# Minibinder designs against a Nocardia winged helix-turn-helix transcriptional regulator

Target sequence: MPRRNYDHFCSVSRALDVVGDRWSLLVVRELSSGPRRYSDLFADLPGISTDMLATRLRDLEQDGILIRRRVGPRAATTVYELTESGAALRPVLEALSDWGTPRLGTRRATDAVRAHWFALPLGHAVARQLPQGSATVHIGDAVFHYVIDHDTITHHDGPATDPDREFHLQLDEAIEVALGAPLTAAQAER

Starting binder: SYDDVAEIYIIGMEELLQDPNASEAFVKKAYKDFMDFVKKNGVDNQKLIDKHKRIYEEAMKQFQ

Here is the predicted structure of the unmutated complex.
């Protein structure tokens, strides 16, 4: 289906022409810490249809936000990866996460949760304890790390090499920190 | 256009073929979703349709 454009000479409208469709920025969210296979994306976007995911990937690729790449032994695995242009949307995701945090409300029994979705809101808590450097975070079995320089916070798959801090949280602890609870010395000691 | 989307469906089925944890029901649903997409959008690239079908049939051998 052809995509609708606003036909507004407006930088916000132009951005929304690219990422304003349902699921588009959430696909970018799932690629923000590293490349993903189609099935990884489908599993971590609960509620998306196969038609919607395939269409969003095609459109984002055509708009230069992501590429597909062959990896692994004999190049048998296809992954999707953000381009430089797509990675430049990270501050947009941060702003949406900051704006959206007060709207989380009470977790419902039917809400899907993925540990890595907290990488955006937890970044502020980590940066308060580590203004510069790297920090590995474990949430249950999920592992990612931050790279922090006073003005920027990025997050990446897997543990950091020689991290300045390491935190271990259960999922419910990560939720509390996302809602404003401080990281504790016990979480750093585990 | 629609050929590009069909290729993404093919990539998805290739992943299922290589997934030892894929259920029979999920593989069948993935094939149905692709065929529904083909019908809805009038996809006429028989090479892509046949390719998806071959991969689906190979994936289904895991359940025999």
């Amino acid at each position: 289906m052809p995509r609708r454009n606003y036909d507004h000479f407006c930088s916000v409208s132009r951005a929304l022409d690219v990422v304003g469709d349902r699921w588009s920025l959430l696909v970018v969210r799932e690629l923000s810490s590293g490349p993903r296979r189609y099935s990884d994306l489908f599993a971590d976007l609960p509620g998306i249809s196969t038609d919607m995911l395939a269409t969003r990937l095609r459109d984002l690729e055509q708009d230069g936000i992501l590429i597909r790449r062959r990896v692994g032994p004999r190049a048998a695995t296809t992954v999707y990866e953000l381009t430089e242009s797509g990675a430049a949307l990270r501050p947009v995701l941060e702003a949406l996460s900051d704006w959206g945090t007060p709207r989380l409300g009470t977790r419902r029994a039917t809400d899907a949760v993925r540990a890595h979705w907290f990488a955006l809101p937890l970044g502020h808590a980590v940066a308060r304890q580590l203004p510069q450097g790297s920090a590995t975070v474990h949430i249950g079995d999920a592992v990612f790390h931050y790279v922090i320089d006073h003005d920027t916070i990025t997050h990446h798959d897997g543990p950091a090499t020689d991290p300045d801090r390491e935190f271990h949280l259960q999922l419910d602890e990560a939720i509390e920190v996302a809602l404003g609870a401080p990281l504790t010395a016990a979480q750093a000691e585990r | 256009s629609y050929d590009d989307v069909a290729e993404i469906y093919i990539i998805g089925m290739e992943e299922l073929l290589q997934d030892p944890n894929a259920s029979e029901a999920f593989v069948k649903k993935a094939y149905k979703d692709f065929m529904d997409f083909v019908k809805k959008n009038g996809v006429d690239n028989q090479k892509l349709i046949d390719k998806h079908k071959r991969i689906y049939e190979e994936a289904m051998k895991q359940f025999q």

Every structure and outcome here is a computed prediction, with no binding measurements behind it.

## Design 1: Y9T, E15F

Both swaps fall in the binder's first helix. Y9 lies against the target's T50 and A54 and hydrogen-bonds to its D51 backbone. E15 sits by target R37 and hydrogen-bonds to the Y38 and S39 backbone and the S39 side chain.

The pair is predicted to be strongly deleterious, and no reliable pose emerges. Phenylalanine cannot make those hydrogen bonds and threonine lacks tyrosine's reach, so either could be responsible.

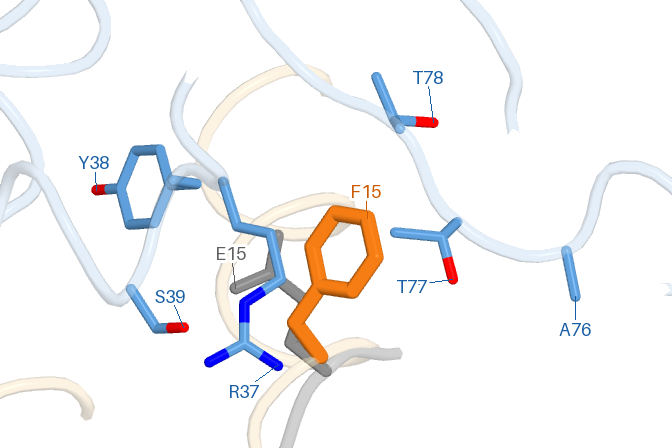
E15F near target R37, Y38 and S39, with the old side chain gray, the new one orange and target residues blue. Dashes in these pictures mark polar contacts in a single prediction; only those that persist from model to model count as bonds in the text.

## Design 2: I8V, I11L, E14Q

Along helix 1, I8 nestles among the target's Y38, A54, L57 and R58, I11 rests on its R68 and T78, and E14 grazes its R70.

Computed binding is essentially unchanged. V8 keeps only A54 and L57, L11 just brushes T78, and Q14 has no lasting partner. Binder S1, Y2 and V5 also lose contacts, but new ones may compensate, including a salt bridge from binder E7 to target R68.

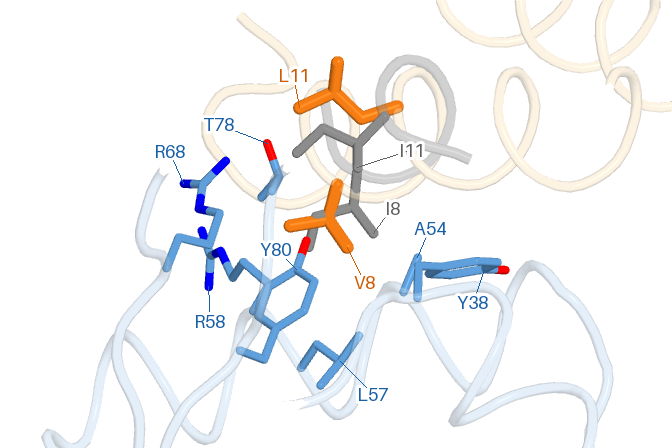
I8V and I11L among target Y38, A54, L57, R58, R68 and T78.

## Design 3: S1L, V5L, I11L

At the binder's N-terminus, S1 makes a backbone hydrogen bond to target R58. V5 lies against the target's A54 and R58, and I11 against its R68 and T78.

Computed binding goes down sharply, and the binder cannot be placed with confidence. Since I11L was tolerated in design 2, suspicion leans toward the other swaps; leucine may be the wrong shape for position 5.

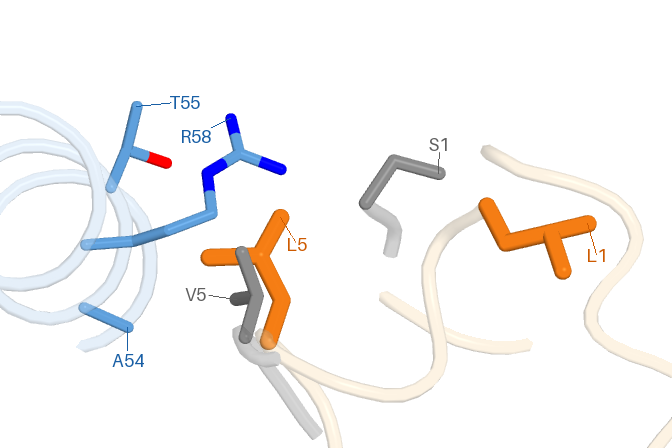
V5L and S1L beside target A54, T55 and R58.

## Design 4: E14R, F37M, K40F

Binder E14 skims the target's R70. On helix 2, F37 skims target D51 and K40 forms a salt bridge with it.

The combination is predicted to be neutral. None of the new side chains holds a contact. Helix 1 trades some interactions for others, with I11 leaving target R68 and E7 pairing with it. The K40 salt bridge looks dispensable.

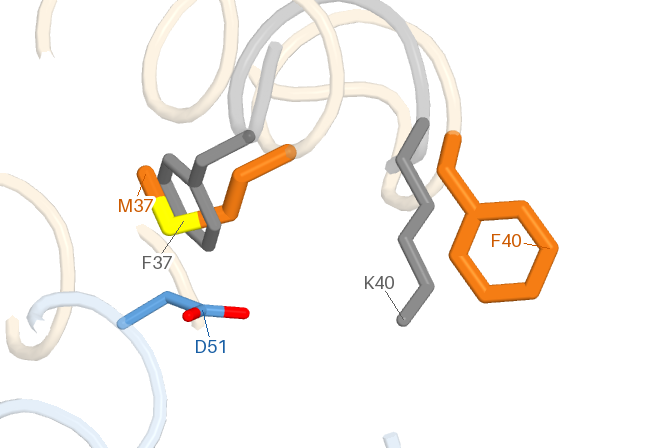
K40F and F37M near target D51.

## Design 5: E7L, I11V, E14D

Binder I11 rests on the target's R68 and T78, flanked by E7 and E14, which lightly touch target R68 and R70 respectively.

This design is predicted to bind far more weakly and has no dependable pose. Removing one acid and shortening the other may weaken the match to these arginines, while valine offers less packing surface. The effects cannot be separated.

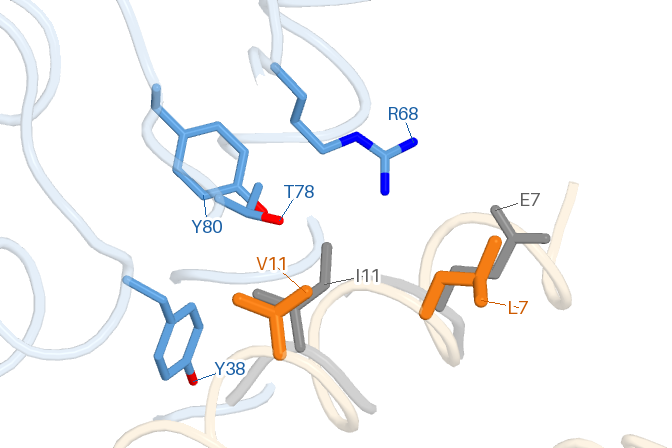
I11V and E7L facing target Y38, R68, T78 and Y80.

## Design 6: I8R, G12F, E15D

Binder I8 fills the patch formed by target Y38, A54, L57 and R58. G12 only grazes Y38, and E15 hydrogen-bonds to the target's Y38 and S39.

Together the swaps are predicted to diminish binding greatly, leaving the pose uncertain. I8R is a plausible culprit, as it brings a long, positive side chain to a largely nonpolar patch bordered by arginine.

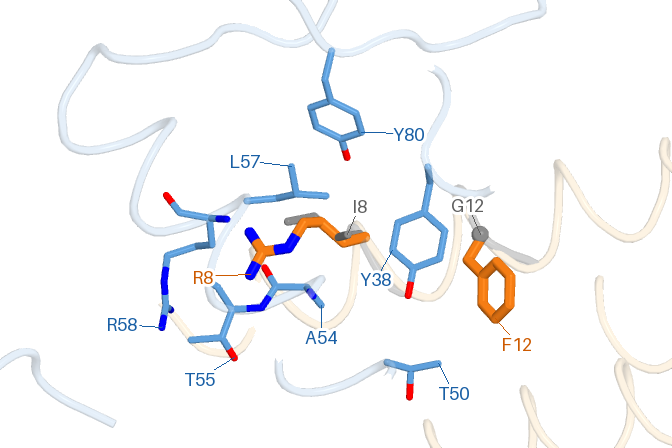
I8R and G12F near target Y38, T50, A54, L57 and R58, with the variant overlaid on the baseline pose.

## Design 7: G12Y, E15D

Binder G12, having no side chain, makes only slight contact with target Y38. One turn along, E15 lies by target R37 and hydrogen-bonds to Y38 and S39.

Computed binding goes up substantially, and this becomes the baseline. Y12 spreads across the target's Y38, S39 and T50, while D15 preserves the hydrogen bonds. Binder E14 gains a salt bridge to target R70 and Q18 a hydrogen bond to target T77, though K40 releases target D51.

The ring probably fills space that glycine left empty, but the shorter acid may also help seat the helix. This result strengthens the case against I8R in design 6, which also had an aromatic at 12 and D15.

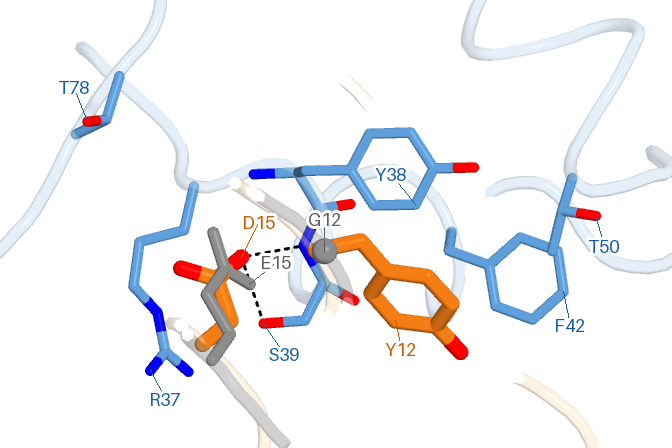
E15D and G12Y beside target R37, Y38, S39, F42 and T50.

## Design 8: Y12I, F37E

The binder's Y12 covers target Y38, S39 and T50, and its F37 sits at the fringe of target D51.

The swaps are predicted to be highly deleterious, with no convincing placement of the binder. Isoleucine probably cannot span the surface the ring covered, and E37 could add repulsion from D51.

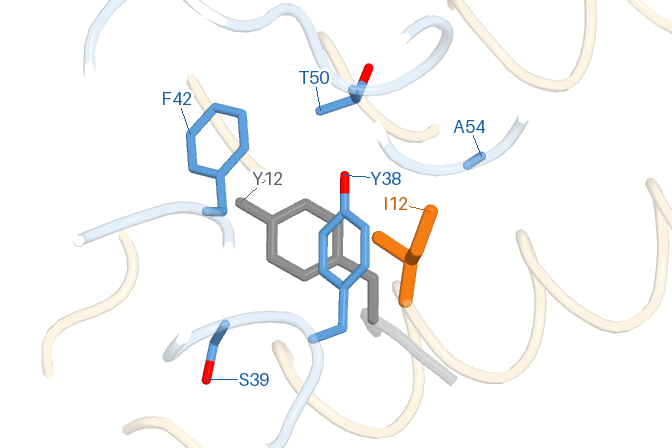
Y12I near target Y38, S39, F42, T50 and A54.

## Design 9: E14L, D15A, Q18G

These are the polar contacts toward the end of binder helix 1. E14 pairs with target R70, D15 hydrogen-bonds to target Y38 and S39, and Q18 to target T77 and the A76 backbone.

Computed binding goes down steeply, and the binder adopts a different pose. L14 now meets target D157, A15 scarcely reaches target R37, and G18 has no stable contact. These polar groups likely help, collectively, to hold the helix in position.

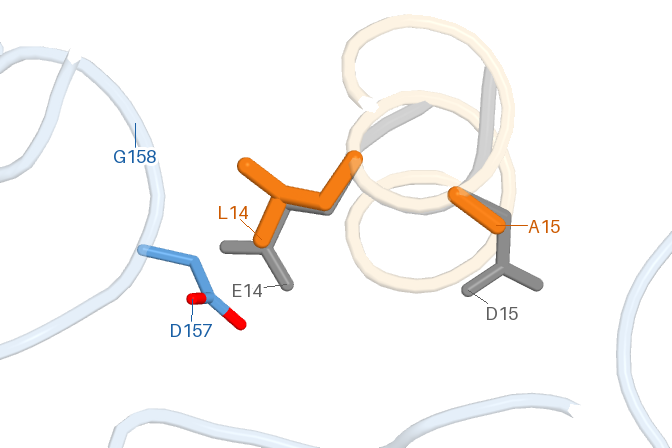
D15A and E14L with target D157 and G158, the baseline binder overlaid on the variant's pose.

## Design 10: D4V, D15L

Near the start of helix 1, D4 leans on target R58. D15 lies against the target's R37 and S39, hydrogen-bonding to S39 and the Y38 backbone.

The design is predicted to bind much more weakly, and its pose is unresolved. Leucine resembles aspartate in shape but cannot accept hydrogen bonds from backbone amides, a likely cost. Losing the acid beside R58 may add to it.

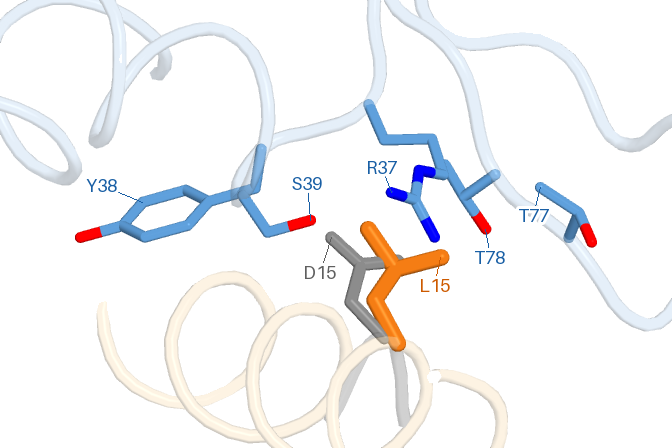
D15L near target R37, Y38 and S39, with the variant overlaid on the baseline pose.

## Design 11: A6V, Q18E

Binder A6 has no regular partner on the target, whereas Q18 hydrogen-bonds to the target's T77 and A76 backbone.

The predicted effect is neutral, so the baseline stands. Neither V6 nor E18 engages the target steadily, while binder Y9 and F37 pick up packing against target D51. The Q18 hydrogen bonds appear to be expendable.

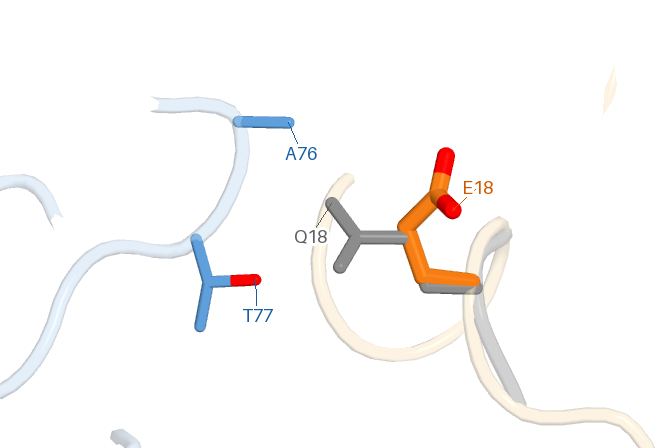
Q18E beside target A76 and T77.

## Design 12: E14A, D15S

Binder E14 forms the salt bridge to target R70, and D15 hydrogen-bonds to the target's Y38 and S39, next to R37.

Replacing both is predicted to diminish binding severely, and no trustworthy pose results. Serine can hydrogen-bond, but it is short and uncharged, probably a poor substitute for a carboxylate. The missing acid at 14 may contribute too.

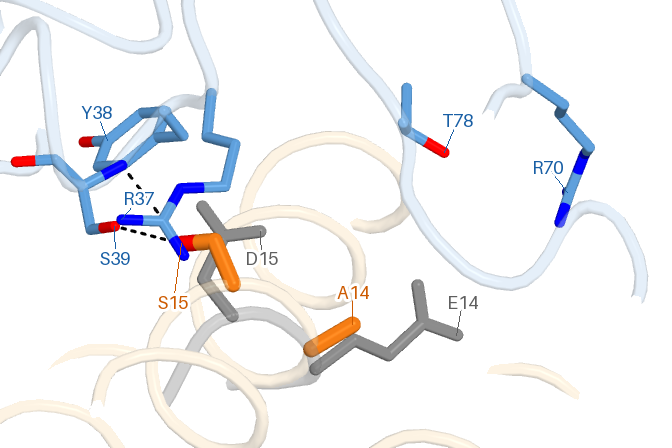
D15S and E14A near target R37, Y38, S39 and R70.

## Design 13: I11L, F37L

Binder I11 sits against target strand residues R68 and T78, while F37 only brushes target D51.

Computed binding goes down markedly. Yet both leucines keep the same partners, and binder Y9 adds packing against D51, so the contacts do not explain the drop. I11L was tolerated in design 2, but with different accompanying swaps and an earlier baseline.

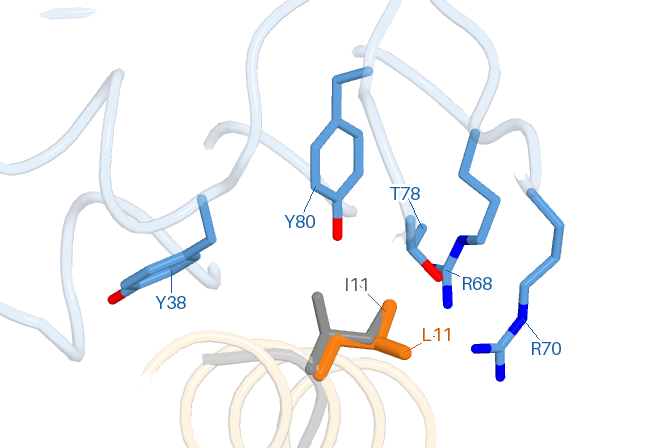
I11L among target Y38, R68, R70, T78 and Y80.

## Design 14: I8V, I11F, D33A

Binder I8 occupies the patch around target A54 and L57, and I11 lies on target R68 and T78. From helix 2, D33 hydrogen-bonds to target T50.

This set is predicted to be very deleterious, with no well-defined pose. Valine at 8 was accepted in design 2, so crowding by F11 or loss of the D33 hydrogen bond seems the likelier cause.

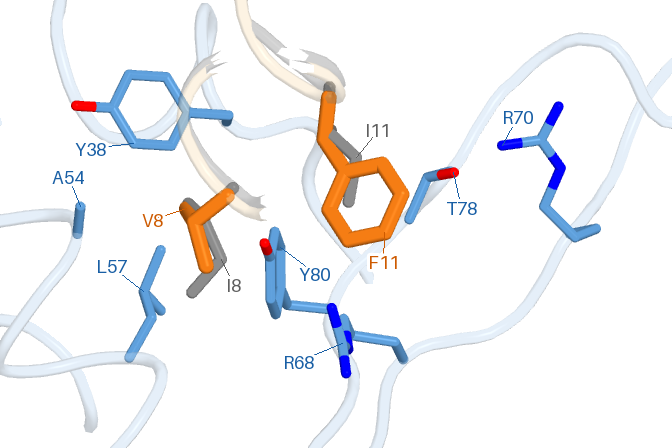
I8V and I11F near target Y38, A54, L57, R68 and T78.

## Design 15: E7M, I8E

Binder E7 makes glancing contact with target R68, and I8 is tucked among the target's Y38, A54, L57 and R58.

The design is predicted to bind far more weakly. M7 finds no steady partner. E8 forms a salt bridge with target R68 and a hydrogen bond with target Y80, but it gives up Y38, L57 and R58 and approaches the like-charged target E61. Binder V5 and D33 also lose packing. The new polar bonds probably cannot repay the lost hydrophobic contact and the repulsion.

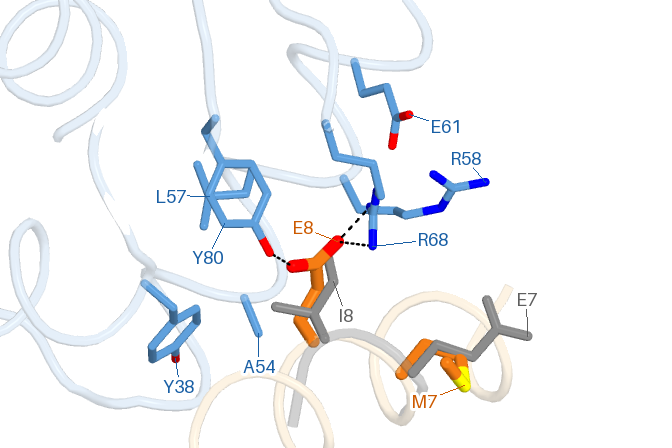
I8E and E7M among target A54, L57, E61, R68 and Y80.

## Design 16: Y2F, F26Y

Binder Y2 touches the target's M1, and F26, on helix 2, touches its F42. One ring loses a hydroxyl and the other gains one.

Computed binding stays about level. F2 still meets M1, while Y26 no longer holds on to F42. Neither the hydroxyl at 2 nor the contact at 26 seems to matter much.

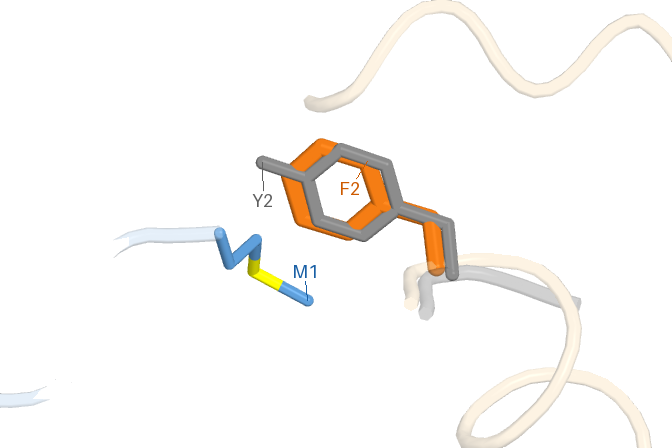
Y2F next to target M1.

## Design 17: V5I, F26L, H52F

Binder V5 rests on the target's A54 and R58, and F26 on its F42. H52, in helix 3, makes no consistent target contact.

The swaps are predicted to boost binding, and this design becomes the baseline. I5 now lies against target T55 and R58, while L26 and F52 do not engage the target. Isoleucine adds a carbon while keeping valine's β-branch, unlike the leucine in design 3, and may fit better. The other swaps could act through the binder's fold, so the credit remains uncertain.

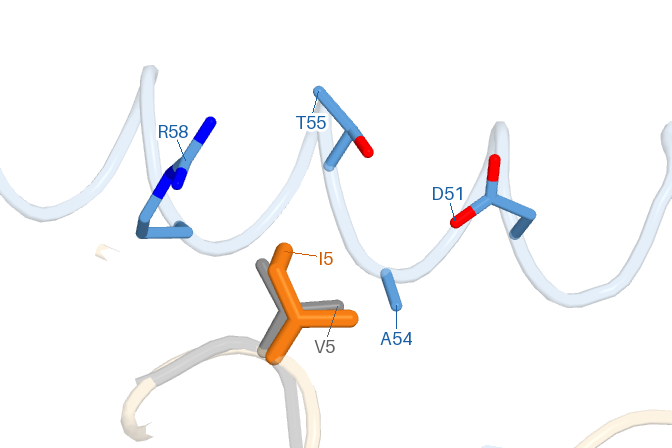
V5I near target D51, A54, T55 and R58.

## Design 18: E14Q, Q18K, F37Y

Binder E14 pairs with target R70, Q18 bonds to the target's A76 backbone and T77, and F37 grazes target D51.

The result is predicted to be neutral. Q14 drops the salt bridge, K18 keeps A76 but not T77, and Y37 settles against D51. Binder I8 also slips off target L57. The E14 salt bridge appears optional, which points to position 15 as the main problem in designs 9 and 12.

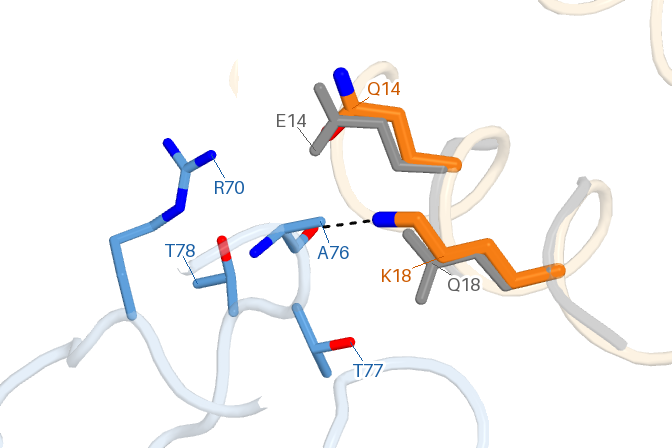
Q18K and E14Q near target R70, A76, T77 and T78.

## The best design

Design 17 is the best overall, carrying G12Y and E15D from design 7 along with V5I, F26L and H52F. It has a confidently modelled interface and is predicted to bind far more tightly than the starting binder.

Final sequence: SYDDIAEIYIIYMEDLLQDPNASEALVKKAYKDFMDFVKKNGVDNQKLIDKFKRIYEEAMKQFQ

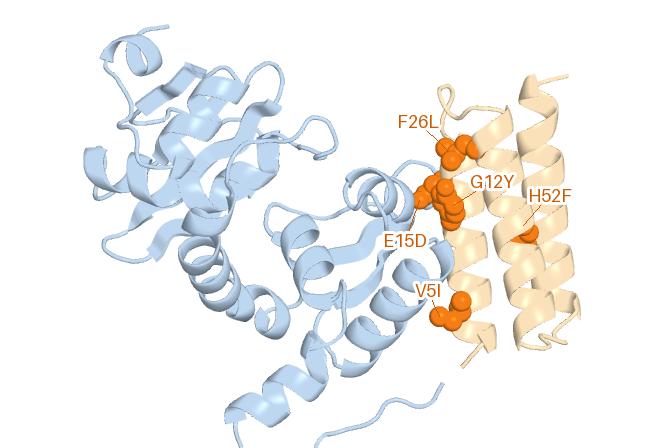
The final complex, with the target pale blue, the binder pale orange and side chains that differ from the start as orange spheres.

## What this target wants from a binder

The predictions favor an interface carried mostly by helix 1, although every design combined swaps, so individual preferences are inferences. Binder position 8 suits an aliphatic side chain, preferably isoleucine, against target Y38, A54, L57 and R58. Isoleucine is also favored at 5, beside target T55 and R58, and is the safest choice at 11, on target R68 and T78. Tyrosine at 12 covers the target's Y38, S39 and T50.

Position 15 calls for a carboxylate, aspartate in the best design, to hydrogen-bond with the target's S39 side chain and Y38 and S39 backbone. Binder Y9 and D33, both bonded to target T50, and D4, by target R58, are worth keeping on thinner evidence. Positions 14, 18, 26 and 40 are more forgiving.

The predictions argue against a charge at 8, an aromatic at 11, shrinking the ring at 12 and, most consistently, removing the acid at 15.